# Design review: a nanobody against a sel1 repeat family protein

The target was a sel1 repeat family protein from an unclassified Pseudomonas, possibly a single domain of it.

Target sequence: MKASAENGYPLAMMGLAAIMIEKNDLASFRNWNEKAADSSYVEGVFGYASYIGEENSKYGFAFDPIKSYALLSNLLELNGGGNVVRDVNDTLPDIEKNMSKEHIEKAKELAKAWKANHPPLSFFPDKLGY

Starting nanobody, numbered sequentially along the chain: QVQLQESGGGLVQAGGSLRLSCAGSGRLSRFYSIAWFRQAPGKEREFVSSITTFEDTTVYRDSVKGRFTIARDNAANAVYLQMNSLKPEDTAVYYCAASRIRFVPDYWGQGTQVTVSS

Structure prediction before any mutation:
């Protein structure tokens, strides 16, 4: 399982993030969360977007509501992700309250760019790209 | 910051039922999972049950399977723990916890006391 994180397996990345919290290594915690999201693992994308979407993070995530919105909105396009779609739709209006129309448009552009530069979204943590 | 508040605890006789609620100052659906833990005096805190966002997957400690049911109600912005067939060994302070990712409880409630008399 440790070797899986070193080979880029998203579930192992999230396990390492939990270990970094136990060691109070917040920089590594943030980095592993971002890596899990960058692998396009749905749980990793959701978690990272949720962390950067919260002001005054106790873990030191920089507040980035535009990126948070972008990443969450990409989850709305999941095939077979009905519960994810439900939960993202419950969440996006709260984030939108702090965003101008211009910021929402920037988030949509970021969402497209992010998808173009990352693997397809996947629910399967033991397979890269799926 | 998100604040969690438990309610529904109290005193009940063995064999009785209680329903605990976990409410949040923000949307609970923004978390990957909501879990219940409990802690009896002089003992370590222990996992009771959890429910995840994506699949509504539920997990139960073996000693409560068949007696406890966790459920999520997004419209009410709450997670419930229905506790049936209560036993004196279920006596504890019950806490809800919210996690944005697996393995990391980010927020904890203040707890609600459940006391089961014989």
């Amino acid at each position: 399982m440790k070797a899986s994180a070193e080979n880029g397996y998203p579930l192992a990345m999230m396990g390492l993030a939990a270990i970094m919290i136990e060691k109070n290594d917040l920089a590594s915690f943030r980095n592993w969360n971002e890596k899990a999201a960058d692998s396009s693992y749905v749980e990793g994308v959701f978690g990272y977007a949720s962390y950067i979407g919260e002001e005054n993070s106790k873990y030191g995530f920089a507040f980035d509501p535009i990126k948070s919105y972008a990443l969450l909105s990409n989850l709305l396009e999941l095939n077979g992700g009905g519960n994810v779609v439900r939960d993202v739709n419950d969440t996006l209006p709260d984030i939108e309250k702090n965003m101008s129309k211009e910021h929402i448009e920037k988030a949509k552009e970021l969402a497209k760019a992010w998808k173009a530069n990352h693997p397809p979204l996947s629910f399967f943590p033991d397979k890269l790209g799926y | 910051q998100v604040q969690l508040q438990e309610s529904g605890g109290g005193l009940v006789q063995a064999g009785g039922s209680l329903r605990l609620s976990c409410a949040g100052s923000g949307r609970l659906s923004r978390f990957y999972s909501i879990a219940w833990f409990r802690q009896a005096p002089g003992k370590e805190r222990e996992f009771v049950s959890s429910i995840t966002t994506f699949e509504d997957t539920t997990v139960y400690r073996d000693s409560v399977k068949g007696r406890f049911t966790i459920a999520r109600d997004n419209a009410a912005n709450a997670v419930y723990l229905q506790m049936n067939s209560l036993k004196p060994e279920d006596t504890a302070v019950y806490y809800c916890a919210a996690s944005r990712i697996r393995f990391v409880p980010d927020y904890w409630g203040q707890g609600t006391q459940v006391t089961v008399s014989s």

All structures and binding effects described here were computed, and none was measured.

## The CDR loops and the target helices

The first design was S29D/I101D. Binder S29, in CDR1, rested against target D87, and binder I101, in CDR3, sat among target M14, F29, G47 and Y51. Predicted affinity fell sharply, and the starting nanobody remained the parent. No reliable pose emerged. One new carboxylate probably faced an acidic residue and the other a largely nonpolar pocket, and either could have been costly.

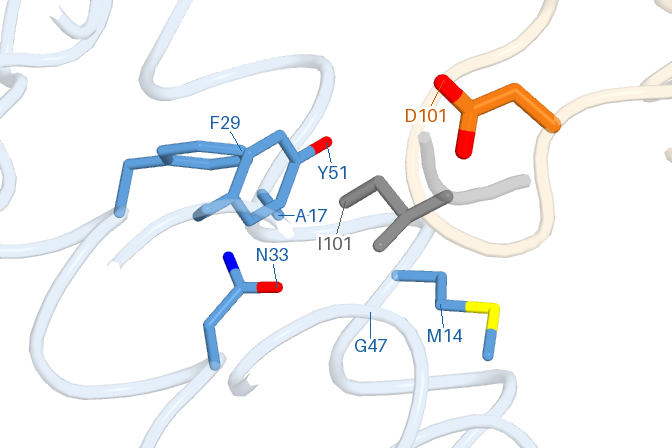
I101D near target M14, F29, G47 and Y51, with the old side chain in gray, the new one in orange and target residues in blue. These views use one predicted model apiece and draw its polar contacts as dashes; the text goes by what most predictions agree on, which may be fewer bonds.

F54Q/R100I changed CDR2 and CDR3. Binder F54 lay against target V42, E43, F46 and V84, with a backbone hydrogen bond to N83. Binder R100 touched target S50 and Y51 and formed a salt bridge with E54. The variant was predicted to bind more loosely and was dropped. Q54 kept only the backbone bond, while I100 met target G47 and Y51 without reaching E54. Losing the ring's nonpolar contacts, the salt bridge or both may explain the decline.

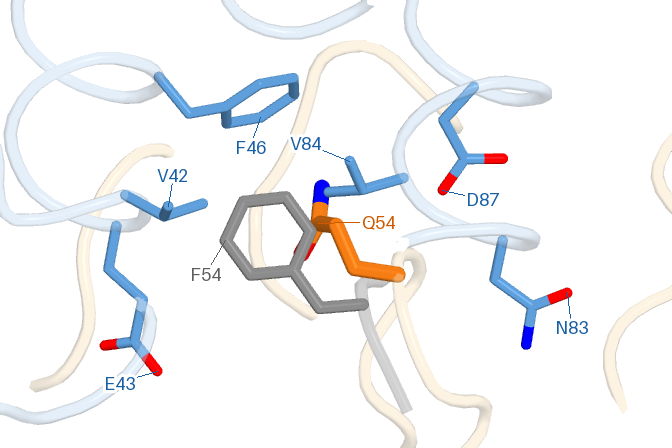
F54Q among target V42, E43, F46, N83 and V84.

T53K/F54L altered the same phenylalanine and its neighbor, binder T53, which touched target D87 and hydrogen-bonded to R86 through the backbone. In the model, the pair greatly hindered binding and was discarded. The binder could not be placed with confidence. Lysine may have been too long for the threonine's site, or leucine a poor substitute for the flat ring.

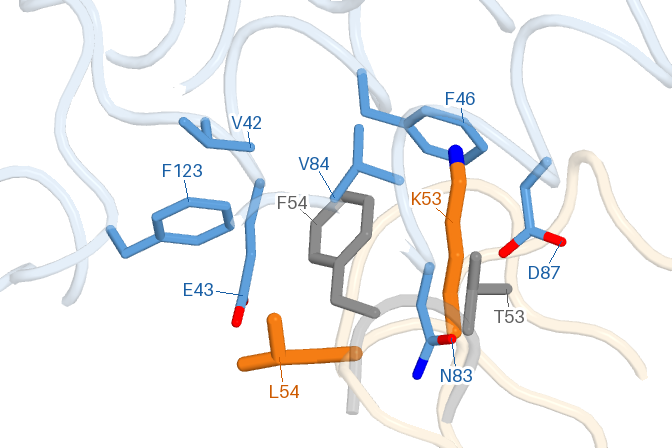
T53K/F54L laid onto the parent's pose, near target V42, F46, V84 and D87.

In Y32H/F54I/R100N, binder positions 54 and 100 changed along with CDR1's Y32, which leaned on target E43 and hydrogen-bonded to it. Computed binding came out weaker than the parent's, so the parent stayed. H32 preserved the E43 contacts, and N100 exchanged the salt bridge for a hydrogen bond. I54 touched target E43, V84 and F123 but let go of V42 and F46, suggesting that a branched side chain covered this patch poorly.

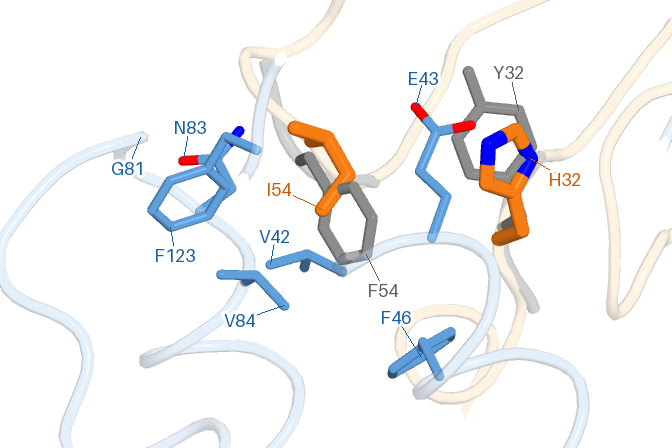
Y32H/F54I near target V42, E43, F46, V84 and F123.

Y32I/F54Y/D56Q again replaced the binder's aromatic residues beside target E43, along with CDR2's D56, a salt-bridge partner of target R86. Expected affinity dropped steeply, and the design was set aside. Without a trustworthy pose, the cause remained open: a lost ring at 32, an added hydroxyl at 54 and a lost charge at 56 were all candidates.

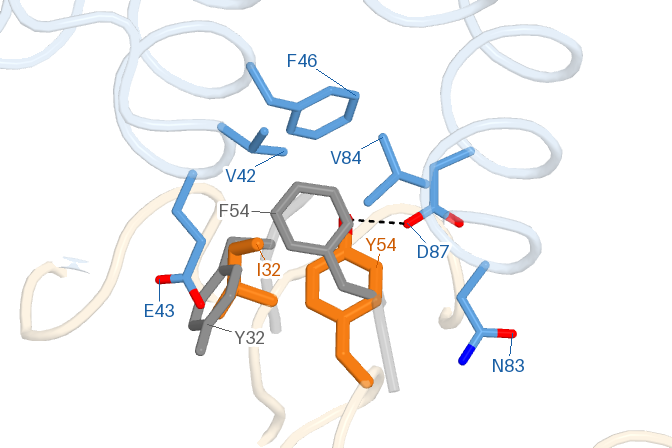
Y32I/F54Y beside target V42, E43, F46 and V84.

## CDR3 and the surface around target Y51

R100Y/I101L/R102F rewrote a stretch of CDR3. Binder R100 and I101 shared target Y51, while binder R102 touched target L11 and paired with the charge of E43. The modelled binder held the target less tightly and was not kept. Y100 lay along target S50, Y51 and E54, hydrogen-bonding to the last. L101 lost target M14, which F102 picked up, and the salt bridge to E43 disappeared, as did binder Y32's hydrogen bond there. The cost may therefore have come from positions 101 and 102.

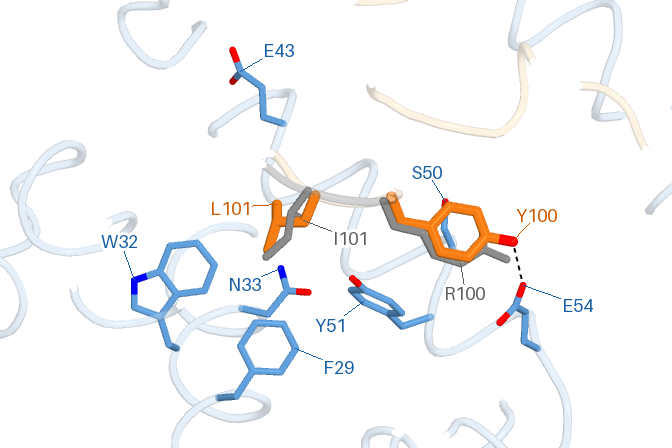
R100Y/I101L near target F29, S50, Y51 and E54.

E55G/R100F paired a CDR2 mutation with another replacement of the arginine bridging to target E54. Binder E55 only grazed target N83. The mutations were predicted to help binding, and this design became the parent. F100 spread over target S50, Y51 and E54, so that salt bridge was evidently dispensable, as was binder D56's bridge to R86, which also vanished. G55 still made little contact. The ring may have suited this surface, while glycine may have eased the loop or removed a charge unwelcome on an acidic target.

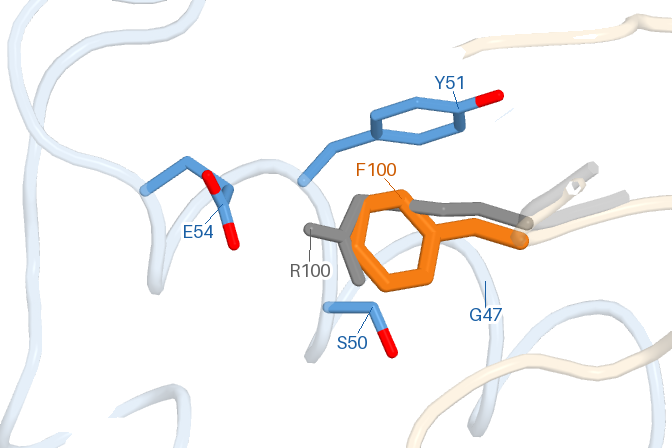
R100F beside target G47, S50, Y51 and E54.

## CDR1 and CDR2 near target D87, and the CDR3 loop

F31P/T53I/D56Q came next. Binder F31 scarcely reached target F46. In this parent, binder T53 hydrogen-bonded to target D87 and, through the backbone, to N83, which binder D56 also bonded. Computed binding came out far weaker, leaving the parent in place. I53 and Q56 lost those hydrogen bonds, and binder R27 lost its hold on target D90 and D94. Isoleucine lacks the hydroxyl that D87 could accept a bond from, and proline may have reshaped CDR1.

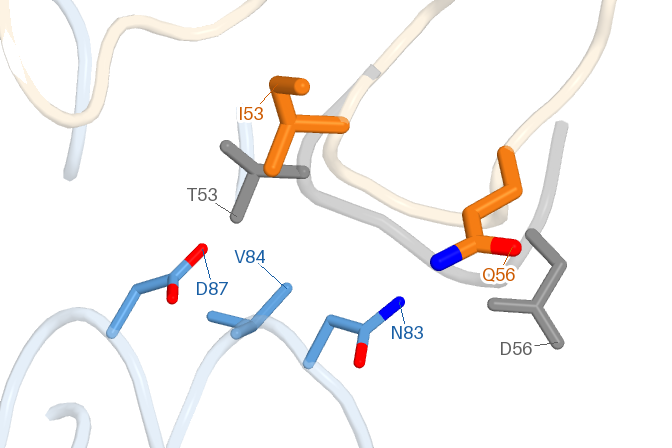
T53I/D56Q near target N83, V84 and D87.

F100R/F103G removed aromatic rings from CDR3: binder F100 covered target S50, Y51 and E54, and binder F103 covered L11, M14 and G15. Predicted affinity decreased, and the design was dropped. R100 restored the salt bridge to target E54, but G103 merely brushed A18, and binder R27 again lost its contacts with D90 and D94. The charge pair apparently could not make up for the missing nonpolar surface.

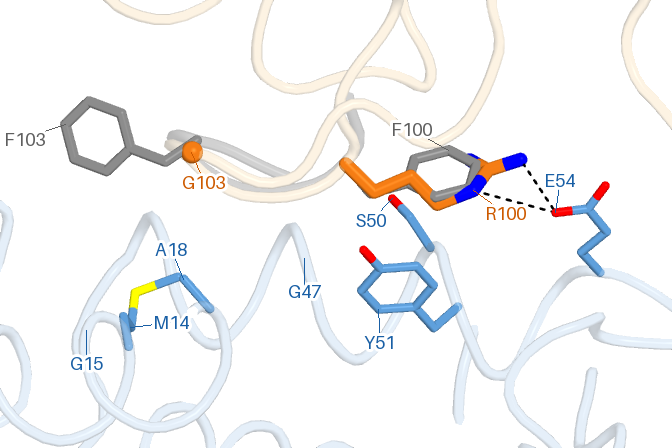
F100R/F103G near target M14, G15, A18, Y51 and E54.

S29P/Y32V was confined to CDR1, where binder S29 touched target D87 and binder Y32 now lay against both E43 and F46. The variant was expected to bind much more loosely and was discarded. V32 kept the same partners, but P29 hardly reached D87. Binder R27 lost its polar links to target D90 and D94, and binder T53 its hydrogen bond to D87. Proline may have bent the loop away from this acidic helix, though the smaller valine could also have contributed.

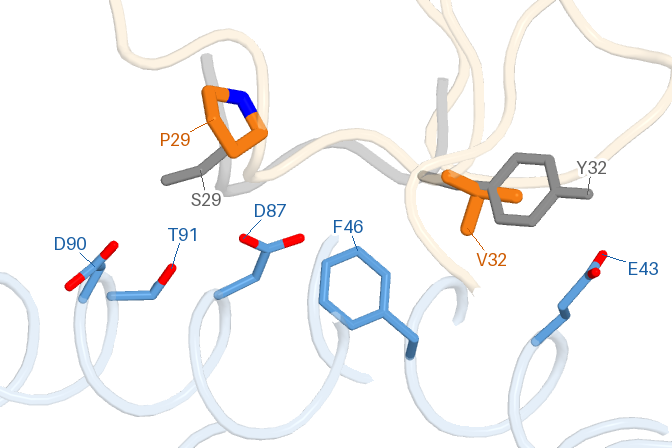
S29P/Y32V near target E43, F46, D87, D90 and T91.

Y32F/P105T removed the hydroxyl from that same binder tyrosine and replaced a CDR3 proline that made only glancing contact with target Y59. In the model, the pair helped binding, and it was carried forward. F32 stayed against target E43, and T105 remained marginal. Binder S29 gained contact with target D90 and a hydrogen bond to T91, while binder R27 lost its salt bridge to D94. The contacts at the mutated sites did not explain the gain; the loops may have settled differently.

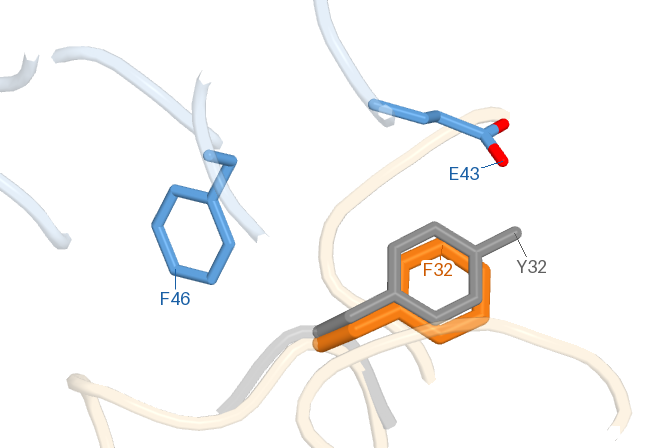
Y32F beside target E43 and F46.

T53S/F54Y/Y107I followed. Binder T53 touched target V84 and hydrogen-bonded to D87, and binder F54's patch now included target F123. Binder Y107, in CDR3, leaned on target E54 and hydrogen-bonded to it. Modelled binding came out much weaker than the parent's, and none of the mutations was kept. S53 retained the D87 bond but lost V84, Y54 lost F123, and I107 found no stable partner. Giving up the tyrosine's grip on E54 and adding a hydroxyl to a nonpolar patch were both plausible costs.

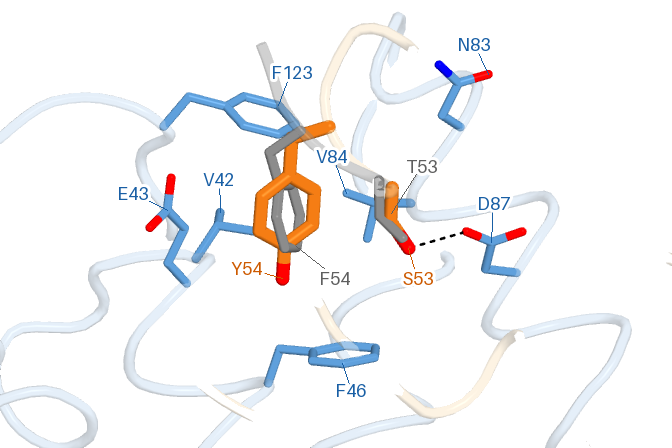
T53S/F54Y near target V42, F46, V84, D87 and F123.

S29Q/F100Y/R102K made fairly conservative exchanges. Binder S29 touched target D87 and hydrogen-bonded to D90 and T91, binder F100 covered target S50, Y51 and E54, and binder R102 formed a salt bridge with target E43. Predicted affinity increased, making this the new parent. Q29 hydrogen-bonded to both D87 and D90, and Y100 kept the ring's contacts while adding a hydrogen bond to E54. K102 made only faint contact, and binder R27 moved its salt bridge from D90 to D94. Neutral donors reaching the target's carboxylates may have supplied the gain, although no mutation was isolated.

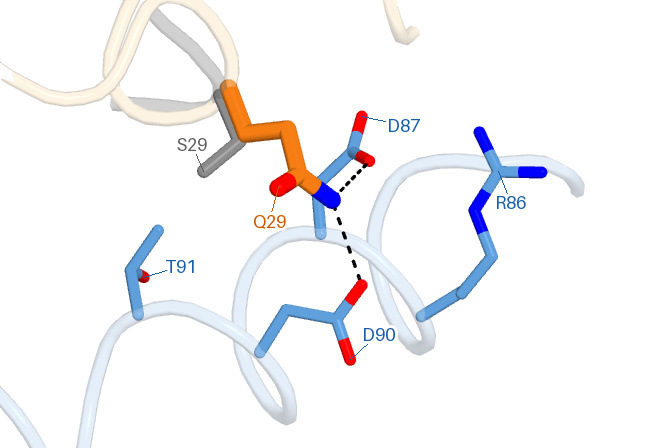
S29Q near target R86, D87, D90 and T91.

## The target F46 patch and the CDR3 contacts

F54M/K102E replaced the binder ring lying on target V42, E43, F46, V84 and F123, and reversed the charge of the binder lysine that skimmed target L11, M14 and E43. The variant was predicted to bind more loosely, so the parent was retained. M54 lost E43 and F46, and E102 put a negative charge close to E43. Repulsion there may also have disturbed CDR3, since binder F103, D106 and Y107 all shed contacts.

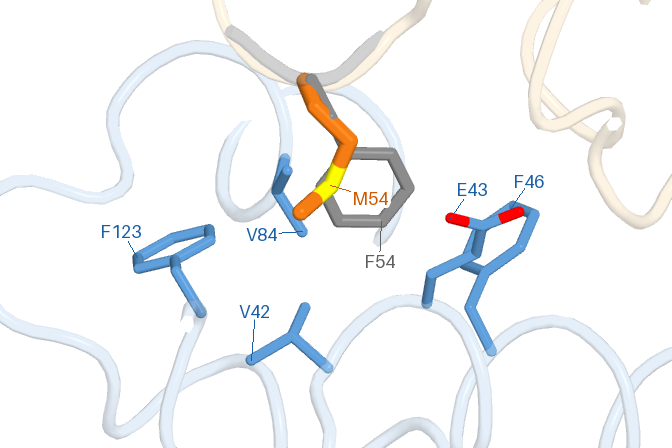
F54M among target V42, E43, F46, V84 and F123.

R27K/T53N/Y100R spanned the CDRs. Binder R27 touched target T91 and formed a salt bridge with D94, and binder T53 now only brushed target N83, V84 and D87. Binder Y100 held target S50, Y51 and E54. The combination hindered binding in the model and was set aside. K27 kept the salt bridge and N53 met D87. R100 paired with E54, but both it and binder Y107 ceased to lie against that residue, suggesting that the ring at 100 offered more than the charge did.

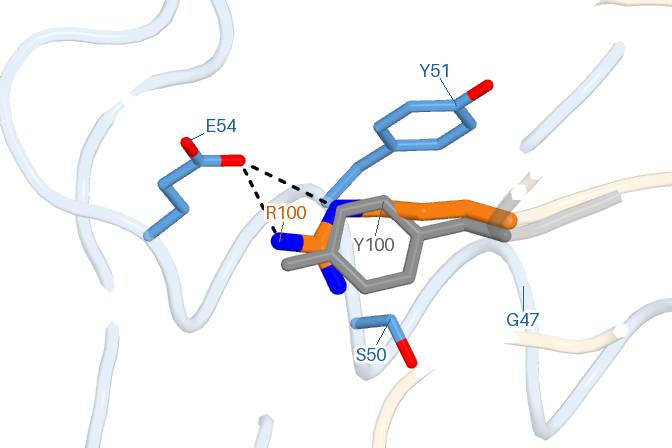
Y100R beside target G47, S50, Y51 and E54.

F103I/D106Y targeted CDR3. Binder F103 covered target L11, M14 and G15, while binder D106 hydrogen-bonded to the side chains of target Y51 and Y59 and, through the backbone, to K58. Computed binding came out far weaker, and the design was discarded. No dependable pose was found. A bulky tyrosine probably could not replace a small carboxylate held between target tyrosines, though losing the ring at 103 may also have mattered.

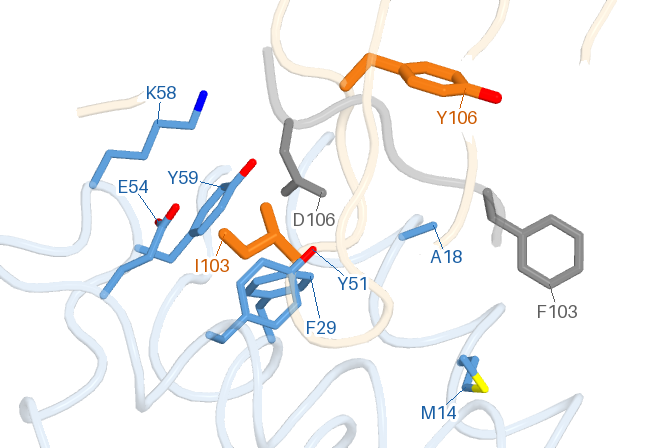
F103I/D106Y laid onto the parent's pose, near target M14, A18, Y51, K58 and Y59.

F31Q/F54Y/Y100F replaced binder F31, still marginal beside target F46. It also added a hydroxyl to binder F54 in the V42/F46/V84 patch and removed the one that binder Y100 offered target E54. Expected affinity fell sharply, and the parent stood. Q31 remained peripheral, F100 lost the hydrogen bond, and Y54 gained target N83 at the expense of V42, E43 and F123. Phenylalanine at 100 had served in earlier parents, so suspicion fell more on position 54, or on a structural role for F31.

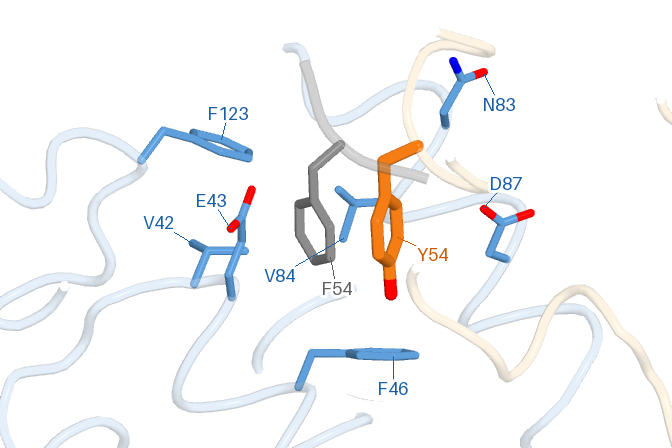
F31Q/F54Y/Y100F, showing F54Y among target V42, F46, N83, V84 and F123.

F32Y/F54L/Y100R changed the binder rings at 32, against target E43 and F46, at 54, in the adjoining patch, and at 100, along target S50, Y51 and E54. The variant was predicted to bind less tightly and was not kept. Y32 touched only E43, L54 only E43 and V84, and R100 again traded ring contact with E54 for a salt bridge. Leaving target F46 uncovered was a likely part of the cost.

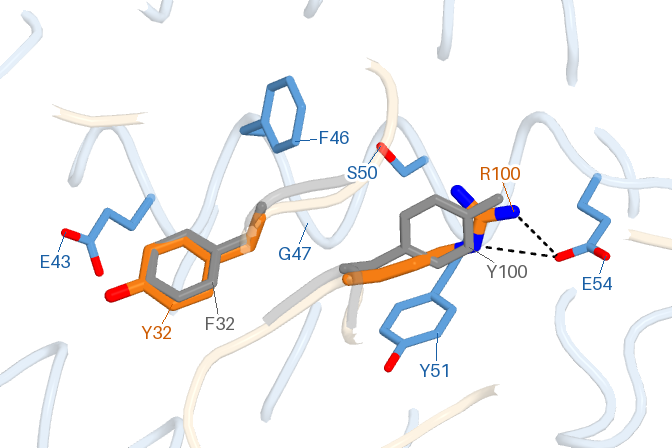
F32Y/Y100R near target E43, F46, S50, Y51 and E54.

## What the target wants from a binder

The best design overall came from the S29Q/F100Y/R102K step and differed from the start by S29Q/Y32F/E55G/R100Y/R102K/P105T. It was predicted to bind far better than the starting nanobody, with a confidently modelled interface.

Its sequence: QVQLQESGGGLVQAGGSLRLSCAGSGRLQRFFSIAWFRQAPGKEREFVSSITTFGDTTVYRDSVKGRFTIARDNAANAVYLQMNSLKPEDTAVYYCAASYIKFVTDYWGQGTQVTVSS

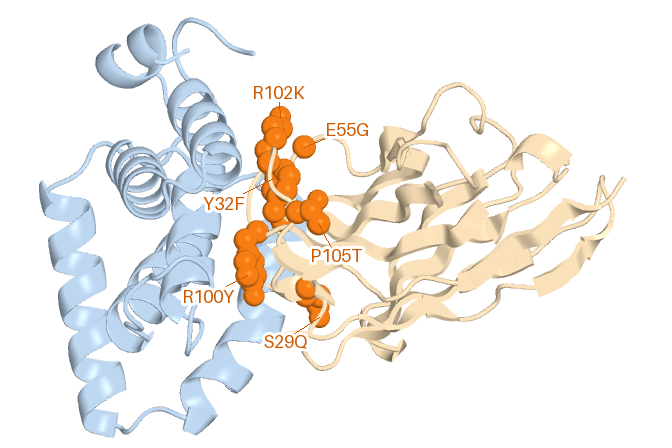
The whole final complex, with the target in pale blue, the binder in pale orange and side chains that differ from the start as orange spheres.

Since mutations always came in groups, each positional preference is an inference. The predictions favored nonpolar side chains on the target's helices: binder F54 on target V42, F46, V84 and F123, binder F32 against E43 and F46, I101 among M14, F29, G47 and Y51, and F103 over L11, M14 and G15. Every design that replaced binder F54, I101 or F103 fared worse.

Around that core, they favored polar groups matched to the target's acids and tyrosines. Binder R27 paired with target D94, Q29 hydrogen-bonded to D87 and D90, and D106 bonded to Y51 and Y59. At target E54, they favored rings that could also donate a hydrogen bond, binder Y100 and Y107, over an arginine salt bridge.

The predictions argued against acidic residues at binder 29, 101 or 102, proline at 29 or 31, aliphatic residues at 32, replacing T53, bulk at 106, and even the single extra hydroxyl of tyrosine at 54.